# Reading a nanobody interface with the toxin RelE

The target is the addiction module toxin RelE from Rhodospirillales: MQVVATRRYDRQARKLLTAEERARAELEIAAAPEAWPVIPGTGGARKARAGRGGRGKSGGARIIYFAMTARGLLILLYAYAKGKKENLSDAEKKELREIVKAIQAQG

The starting binder is a nanobody (VHH) of 117 residues: QVQLAESGGGLVQPGGSLRLSCSASGGFDSIFAMGWYRQAPGKQRELVASIFSFTKDVTNYADSVKGRFTISRDNVEKRVYLEMNNLKPEDTAVYYCNAFDPSKEYWGQGTQVTVSS

Predicted complex (target, then binder):
């Protein structure tokens, strides 16, 4: 599974997670890319939970990603802290839909 | 607002090479995907090649051009290139640069590529 990230994810994850926490979360997602539920209205983006700062998965970070499992590609899109937001806004979901659409059309 | 400009089209003999260039004014750094489509007269526009600006570049090619065409991105010059080698008459088309930022899709004006003896 090749792991790549948007520039936005890279910046968000650097602020939110230690290097060890980020590597662990990305490896866990890559090992079971379909284990986390699809976010409705995004065309297939998923939300994973990751531990940070000793909070465990329920209290830590959220990682939004898209998996192209047939191609062996994992694309990390967003990262945010649970305490900052509970769910993506309609505007954010629309943005994800456009990104996923572009990836599928040109990927 | 992003504006795309293509260059490098022209007339070549079969087996020849061309290099297309696409520049993006007004927003190169916000663009996460760029590519090339082509359209021959009376045919639908088809994807030729694309490049995603991730932490590693991810490239995609139509089956008809694999091994002959190479897409690349130059972050310093803020351009995307299509190197076209071993050109065939069936590659004759108008070639369009295409780009996505998270809010919308952009298209260039097109550049003609003609492969003829």

The site has two main parts. One is the target's C-terminal helix, which presents Glu95, Glu98, Ile99, Ala102, Ile103 and Gln106. The other centres on its N-terminal strand, where Val4 and Ala5 lead into Thr6 and Arg7, with Leu73 and Ile75 on another strand nearby. Both chains are numbered sequentially, without an antibody numbering scheme.

All structures and effects of edits described here come from computation, and none has been measured. Each round edits the best design so far, called the baseline.

## CDR1 and the C-terminal helix

Binder Ala33 only grazes target Gln106. Is it true that A33I would leave binding unaffected? No, predicted binding rises, and A33I enters the baseline. Ile33 rests against target Ala102 and Gln106, so the larger hydrophobic side chain probably fills space that a methyl group leaves open. Nearby, binder Phe32 trades target Ala102 for Ile103.

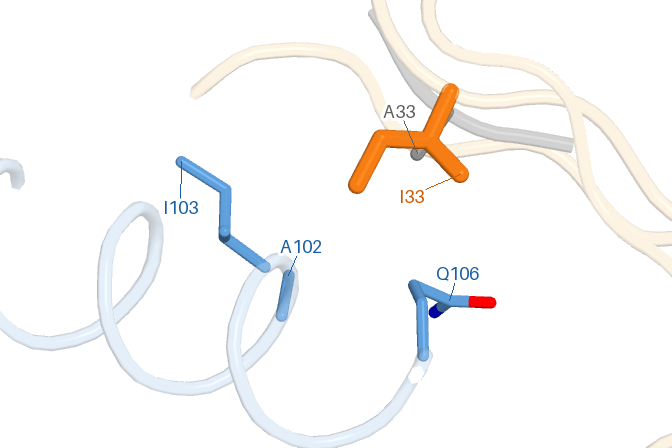
A33I beside target Ala102, Ile103 and Gln106, with the old side chain in gray, the new one in orange and target residues in blue. Throughout, dashed lines are the polar contacts of just the one model drawn; the text goes by what most predictions agree on, which may be fewer bonds.

## The strand and its border with the helix

Binder Phe54 lies against target Val4, Ala5, Thr6 and Ile75. Binder Thr55 hydrogen-bonds to the backbone of target Ala5 and touches Asp10, while binder Lys56 brushes target Gln2 and Val4. Does a variant with F54Y, T55P and K56I gain or lose affinity? It loses a great deal of predicted affinity, and the baseline stands. No reliable bound arrangement emerges. Proline lacks an amide hydrogen and may disrupt the backbone pairing, but the edits cannot be separated.

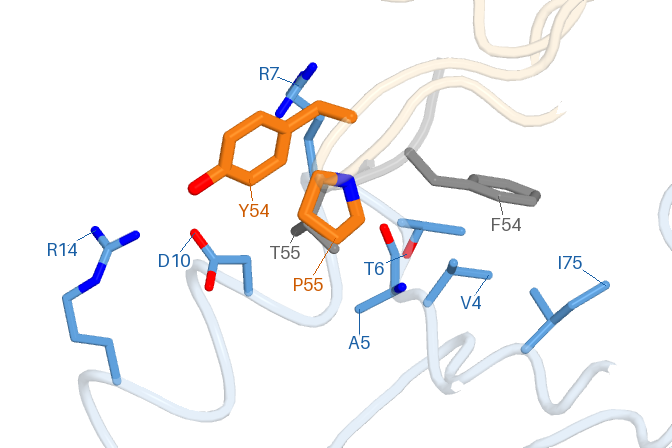
F54Y and T55P laid onto the baseline's pose, near target Val4, Ala5, Thr6, Asp10 and Ile75.

Binder Ile33 sits on target Ala102 and Gln106, and binder Lys56 skims the strand. Hypothetically, would I33Y with K56W make binding worse or better? Much worse, by prediction, so neither is kept. The binder cannot be placed with confidence. Either large ring might crowd the interface.

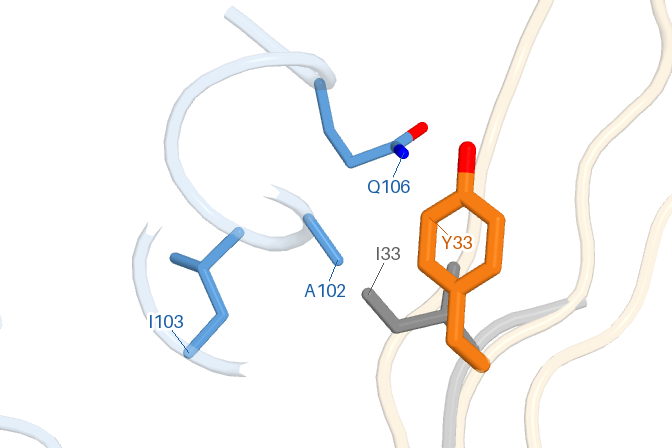
I33Y laid onto the baseline's pose, near target Ala102, Ile103 and Gln106.

F54I alone replaces the ring that meets target Val4, Ala5, Thr6 and Ile75. What verdict describes the predicted consequence? Decline, and a steep one, so Phe54 stays. There is no trustworthy complex to inspect, but a shorter, beta-branched side chain plausibly cannot reproduce the fit of a flat ring.

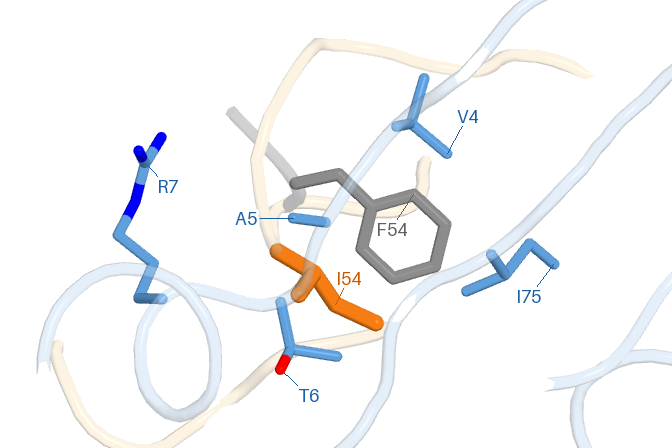
F54I laid onto the baseline's pose, near target Val4, Ala5, Thr6 and Ile75.

Imagine the baseline with F52L, T55P and T59S. Binder Phe52 touches target Ile103 and Gln106, Thr55 pairs with target Ala5, and Thr59 just reaches target Arg71. How would affinity compare? It is predicted to be far lower, and the edits are dropped. The binder's placement is uncertain. Proline is again a suspect, though never tested alone.

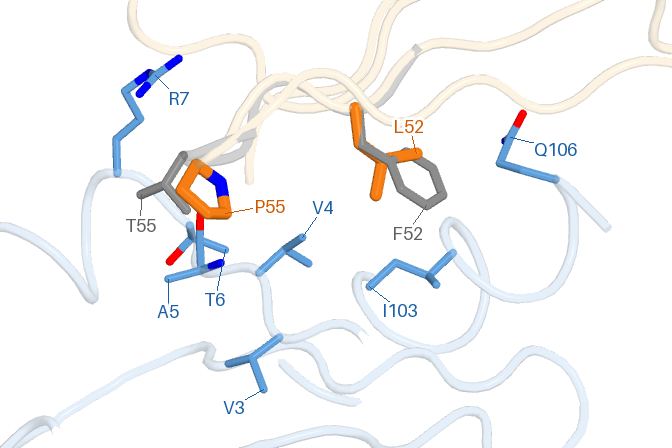
T55P and F52L laid onto the baseline's pose, near target Val4, Ala5, Ile103 and Gln106.

Binder Ser53 lightly touches target Arg7, next to the strand contacts of Phe54 and Thr55. Is it true that S53V, F54W and T55G would leave binding unaffected? No, predicted binding drops sharply, and the baseline holds. With no dependable complex, the cause is open: tryptophan may be too bulky, or glycine may loosen the loop.

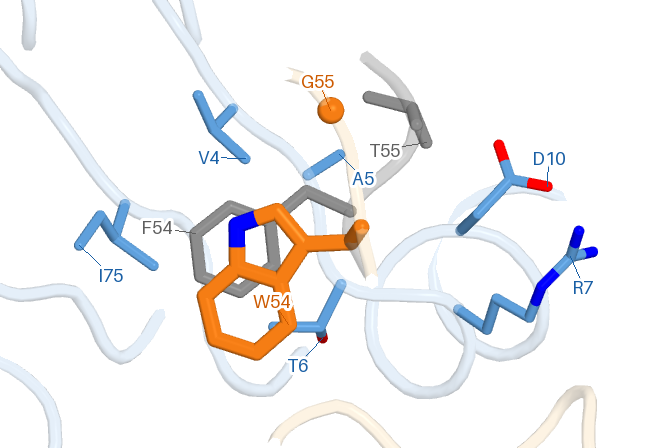
F54W and T55G with target Val4, Ala5, Thr6, Arg7, Asp10 and Ile75.

Binder Phe52 leans on target Ile103 and Gln106, Thr55 meets target Ala5 and Asp10, and Lys56 hardly reaches the strand. Does a variant with F52M, T55N and K56R gain or lose affinity? It gains predicted affinity, and all three edits join the baseline. Met52 keeps the helix contacts, Asn55 preserves the hydrogen bonding to target Ala5, and both Asn55 and Arg56 lie against target Val4. Fuller coverage of that valine may help, although no single edit can take the credit.

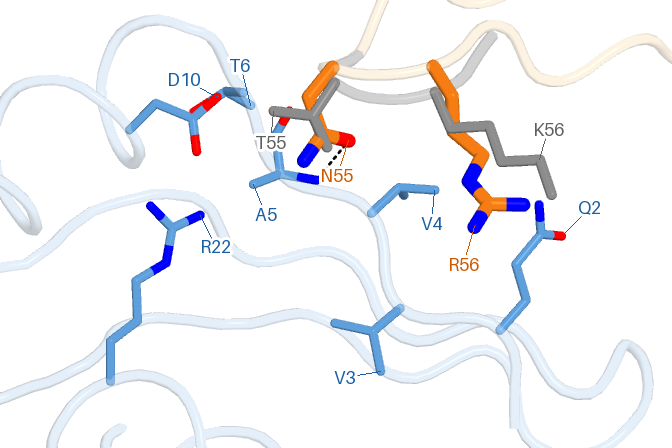
T55N and K56R with target Gln2, Val4, Ala5, Asp10 and Arg22.

Binder Phe32 contacts target Ile99 and Ile103, while Ser53 now has no steady partner. Hypothetically, would F32L with S53N make binding worse or better? Better, by prediction, and both are carried forward. Leu32 only brushes target Thr6 and Ile99, and Asn53 grazes target Arg7. Binder Ile33 now reaches target Ile103, perhaps because the smaller leucine leaves it room. Yet some packing is lost elsewhere and binder Arg73 nears the like-charged target Arg7, so the contacts do not fully explain the gain.

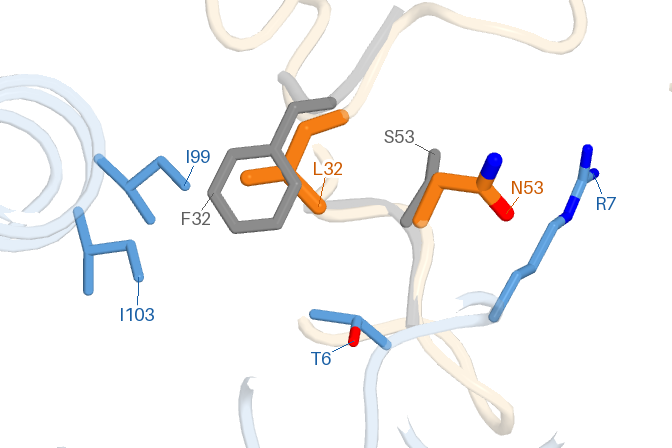
F32L and S53N with target Thr6, Arg7, Ile99 and Ile103.

## The tip of CDR2

F54L puts an aliphatic side chain where the binder's ring meets target Val4, Ala5, Thr6 and Ile75. What is the predicted effect? Decline, so the baseline is unchanged. Leu54 still touches the N-terminal stretch but misses target Ile75, and binder Asn60 loses its hydrogen bond to target Arg71. Leucine seems to fill this spot less completely.

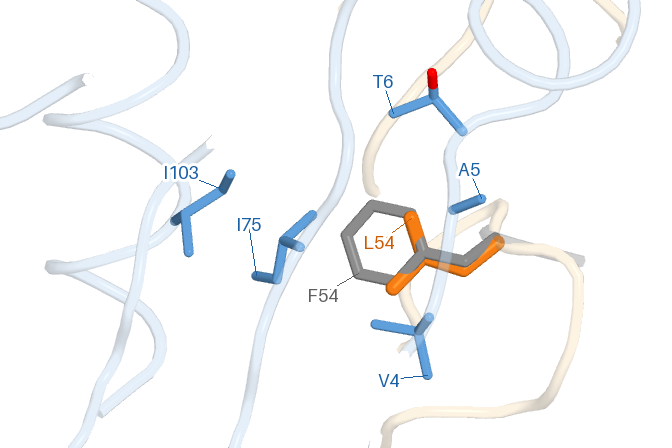
F54L with target Val4, Ala5, Thr6, Ile75 and Ile103.

Imagine a version differing only by N55H, which replaces an asparagine that rests on target Ala5 and bonds to its backbone. How would affinity compare? It is computed to be lower, and Asn55 stays. His55 retains the hydrogen bonds but shifts its packing to target Val4, while binder Val58 loses target Leu73. The ring may nudge the loop out of its best fit.

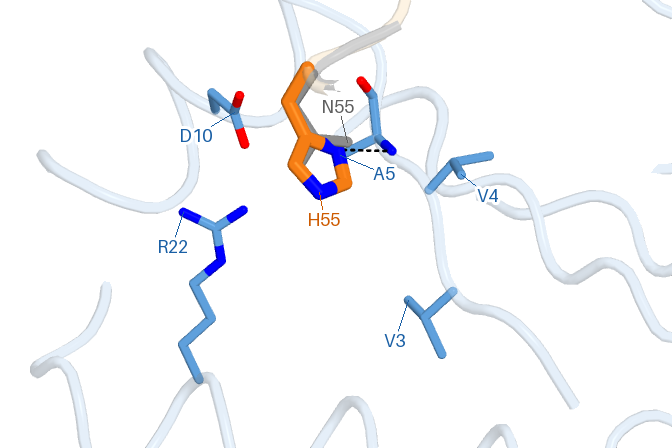
N55H with target Val3, Val4, Ala5, Asp10 and Arg22.

## CDR2 and the surrounding loops

Binder Phe54 spans target Val4, Ala5, Thr6 and Ile75, whereas binder Asp57 and Ser103 make no lasting contact. Is it true that F54L, D57P and S103G would leave binding unaffected? No, predicted binding falls, and none is kept. Pro57 stays off the target, and the Gly103 backbone hydrogen-bonds to target Glu98. Leu54 again misses target Ile75, a likely source of the loss.

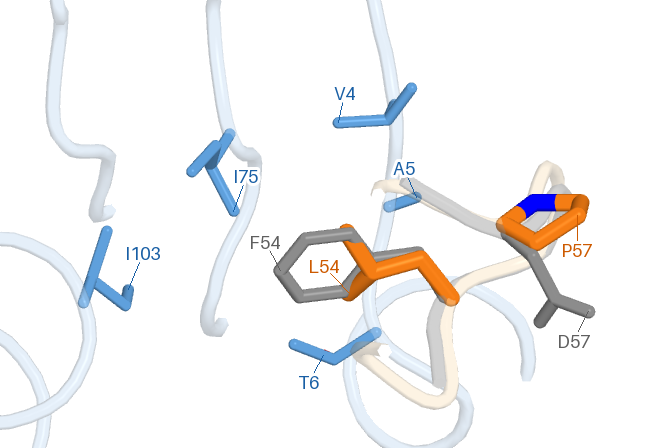
F54L and D57P with target Val4, Ala5, Thr6, Ile75 and Ile103.

Binder Ile31, like Ser103, has no steady partner, while Phe54 bridges the target's strands. Does a variant with I31F, F54L and S103G gain or lose affinity? Neither: predicted affinity is about the same, and the baseline remains. Gly103 again bonds to target Glu98, and this time Leu54 does reach target Ile75. Phe31 makes no stable contact, so any influence it has is presumably indirect.

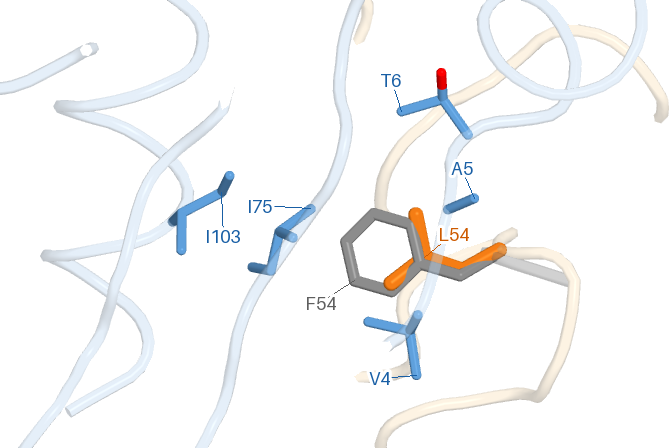
F54L among target Val4, Ala5, Thr6, Ile75 and Ile103.

Binder Asp29 makes only glancing contact with target Arg7. Hypothetically, would D29E make binding worse or better? Neither, by prediction, so Asp29 stays. Glu29 keeps the negative charge and finds no steady partner, which suggests that the original contact contributes little.

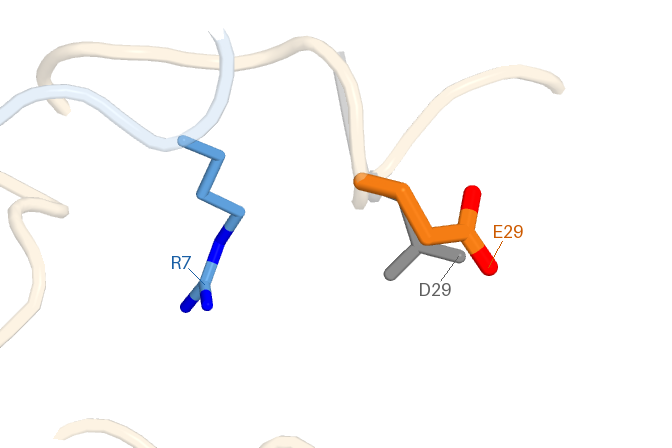
D29E with target Arg7.

F54W enlarges the binder ring that sits against target Val4, Ala5, Thr6 and Ile75. Which word sums up the expected effect on binding? Decline, by a wide margin, and the edit is discarded. Trp54 keeps those contacts and even adds target Ile103, so contacts alone do not explain the result. The larger ring may fit only with strain, a reminder that touching more of the target need not mean fitting it better.

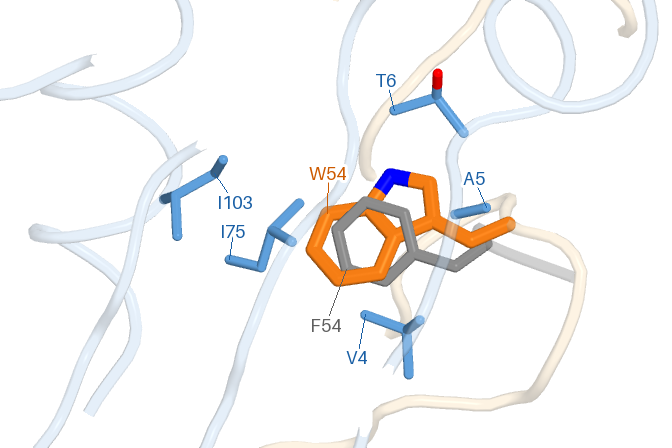
F54W with target Val4, Ala5, Thr6, Ile75 and Ile103.

Imagine the baseline with N53F, F54I and P102V. Binder Asn53 skims target Arg7, Phe54 covers the strands, and Pro102 rests on target Glu95 and Ile99. How would affinity compare? It is predicted to be much lower, and the baseline stands. No convincing complex forms. F54I alone is very damaging in an earlier baseline and could account for this, so little can be concluded about the other edits.

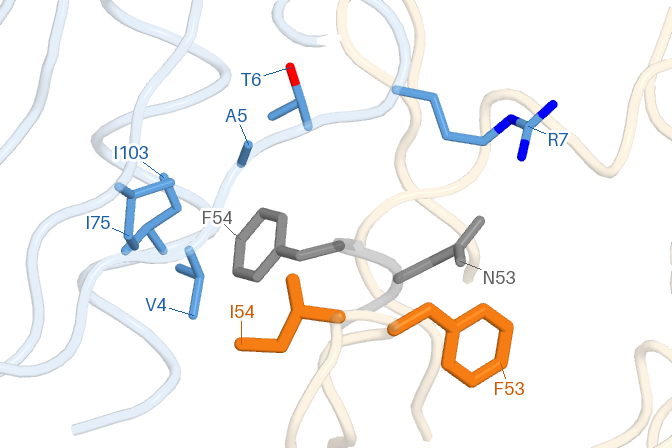
F54I and N53F laid onto the baseline's pose, near target Val4, Ala5, Thr6, Arg7 and Ile75.

## CDR3 and the strand contacts

Binder Lys104 has no regular contact with the target, unlike Phe54 on the strands. Is it true that F54L with K104G would leave binding unaffected? No, modelled binding weakens, and both edits are set aside. Gly104 gains no partner. As with F54L alone, the packing against target Ile75 and the hydrogen bond to target Arg71 disappear, which points to the leucine.

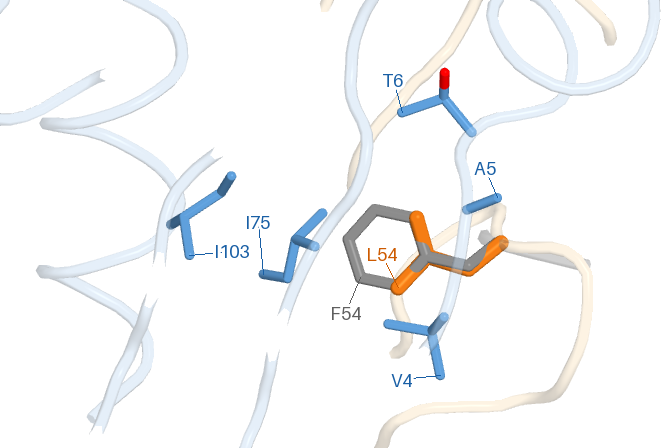
F54L beside target Val4, Ala5, Thr6, Ile75 and Ile103.

F54L with S103G changes the binder ring that reaches target Ile75 and a serine with no steady contact. Does this variant gain or lose affinity? It loses predicted affinity and is not kept. Gly103 bonds to target Glu98, but the links to target Ile75 and Arg71 are lost. The variant that also carries I31F matches the baseline, so Phe31 appears to compensate, perhaps by changing how the loops sit.

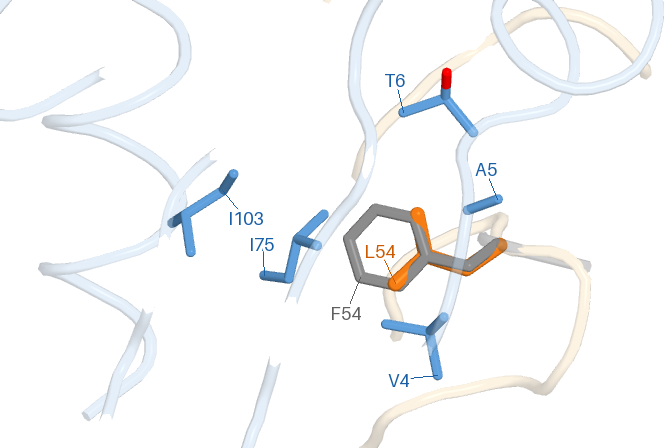
F54L near target Val4, Ala5, Thr6, Ile75 and Ile103.

Imagine a version with S103G and E105N, at two binder positions that make no steady contact. How would affinity compare? It is predicted to be roughly unchanged, and the baseline is retained. Gly103 again bonds to target Glu98, Asn105 finds no partner, and binder Ile33 loses target Ile103. The new bond may be offset by the lost packing, or be worth little where water competes for it.

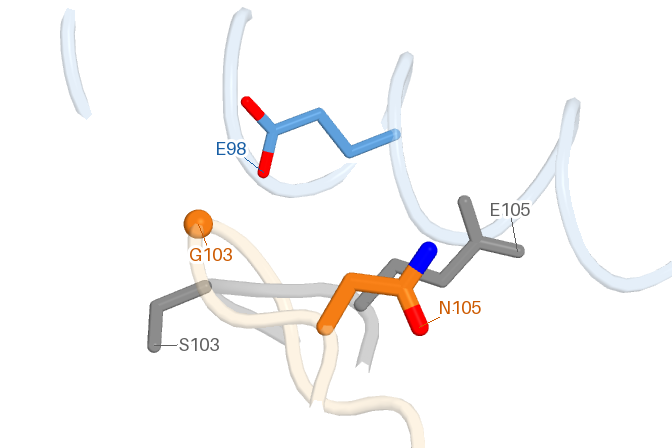
S103G and E105N with target Glu98.

## The whole interface

The best design carries F32L, A33I, F52M, S53N, T55N and K56R, and is predicted to bind far better than the start, with a confidently modelled interface: QVQLAESGGGLVQPGGSLRLSCSASGGFDSILIMGWYRQAPGKQRELVASIMNFNRDVTNYADSVKGRFTISRDNVEKRVYLEMNNLKPEDTAVYYCNAFDPSKEYWGQGTQVTVSS

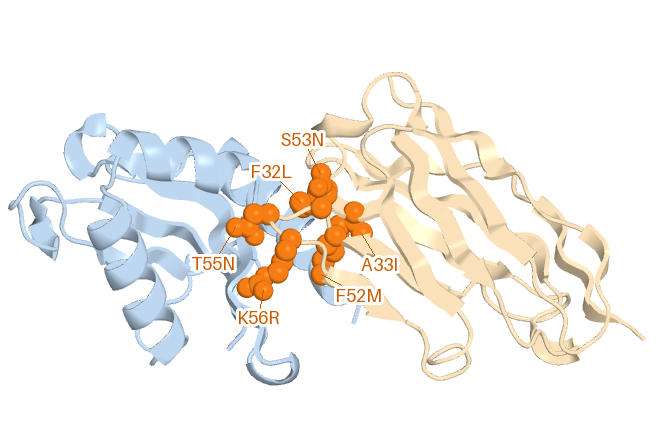
The whole final complex, with the target in pale blue, the binder in pale orange and side chains that differ from the start as orange spheres.

On the target's strands, the predictions favor phenylalanine at binder position 54, lying against target Val4, Ala5, Thr6 and Ile75. Beside it, they favor a residue 55 that pairs its backbone with target Ala5, with asparagine preferred to histidine. Binder Val58 adds hydrophobic cover over target Val4 and Leu73.

Along the helix, they favor a medium-sized hydrophobic side chain at binder position 33, where isoleucine meets target Ala102, Ile103 and Gln106. Binder Leu47, Met52, Phe100 and Pro102 extend that packing, while polar Ser50 and Asn60 hydrogen-bond to target Gln106 and Arg71, respectively. The gains involving binder Leu32, Met52, Asn53, Asn55 and Arg56 are established only for groups of edits.

The predictions argue against isoleucine or tryptophan at binder position 54, and against leucine there in most settings. Proline or glycine at 55 and tyrosine at 33 or 54 also deserve caution, though they appear only alongside other edits. An added hydrogen bond to target Glu98 brings no clear predicted benefit and does not by itself make up for a poorer fit on the strands.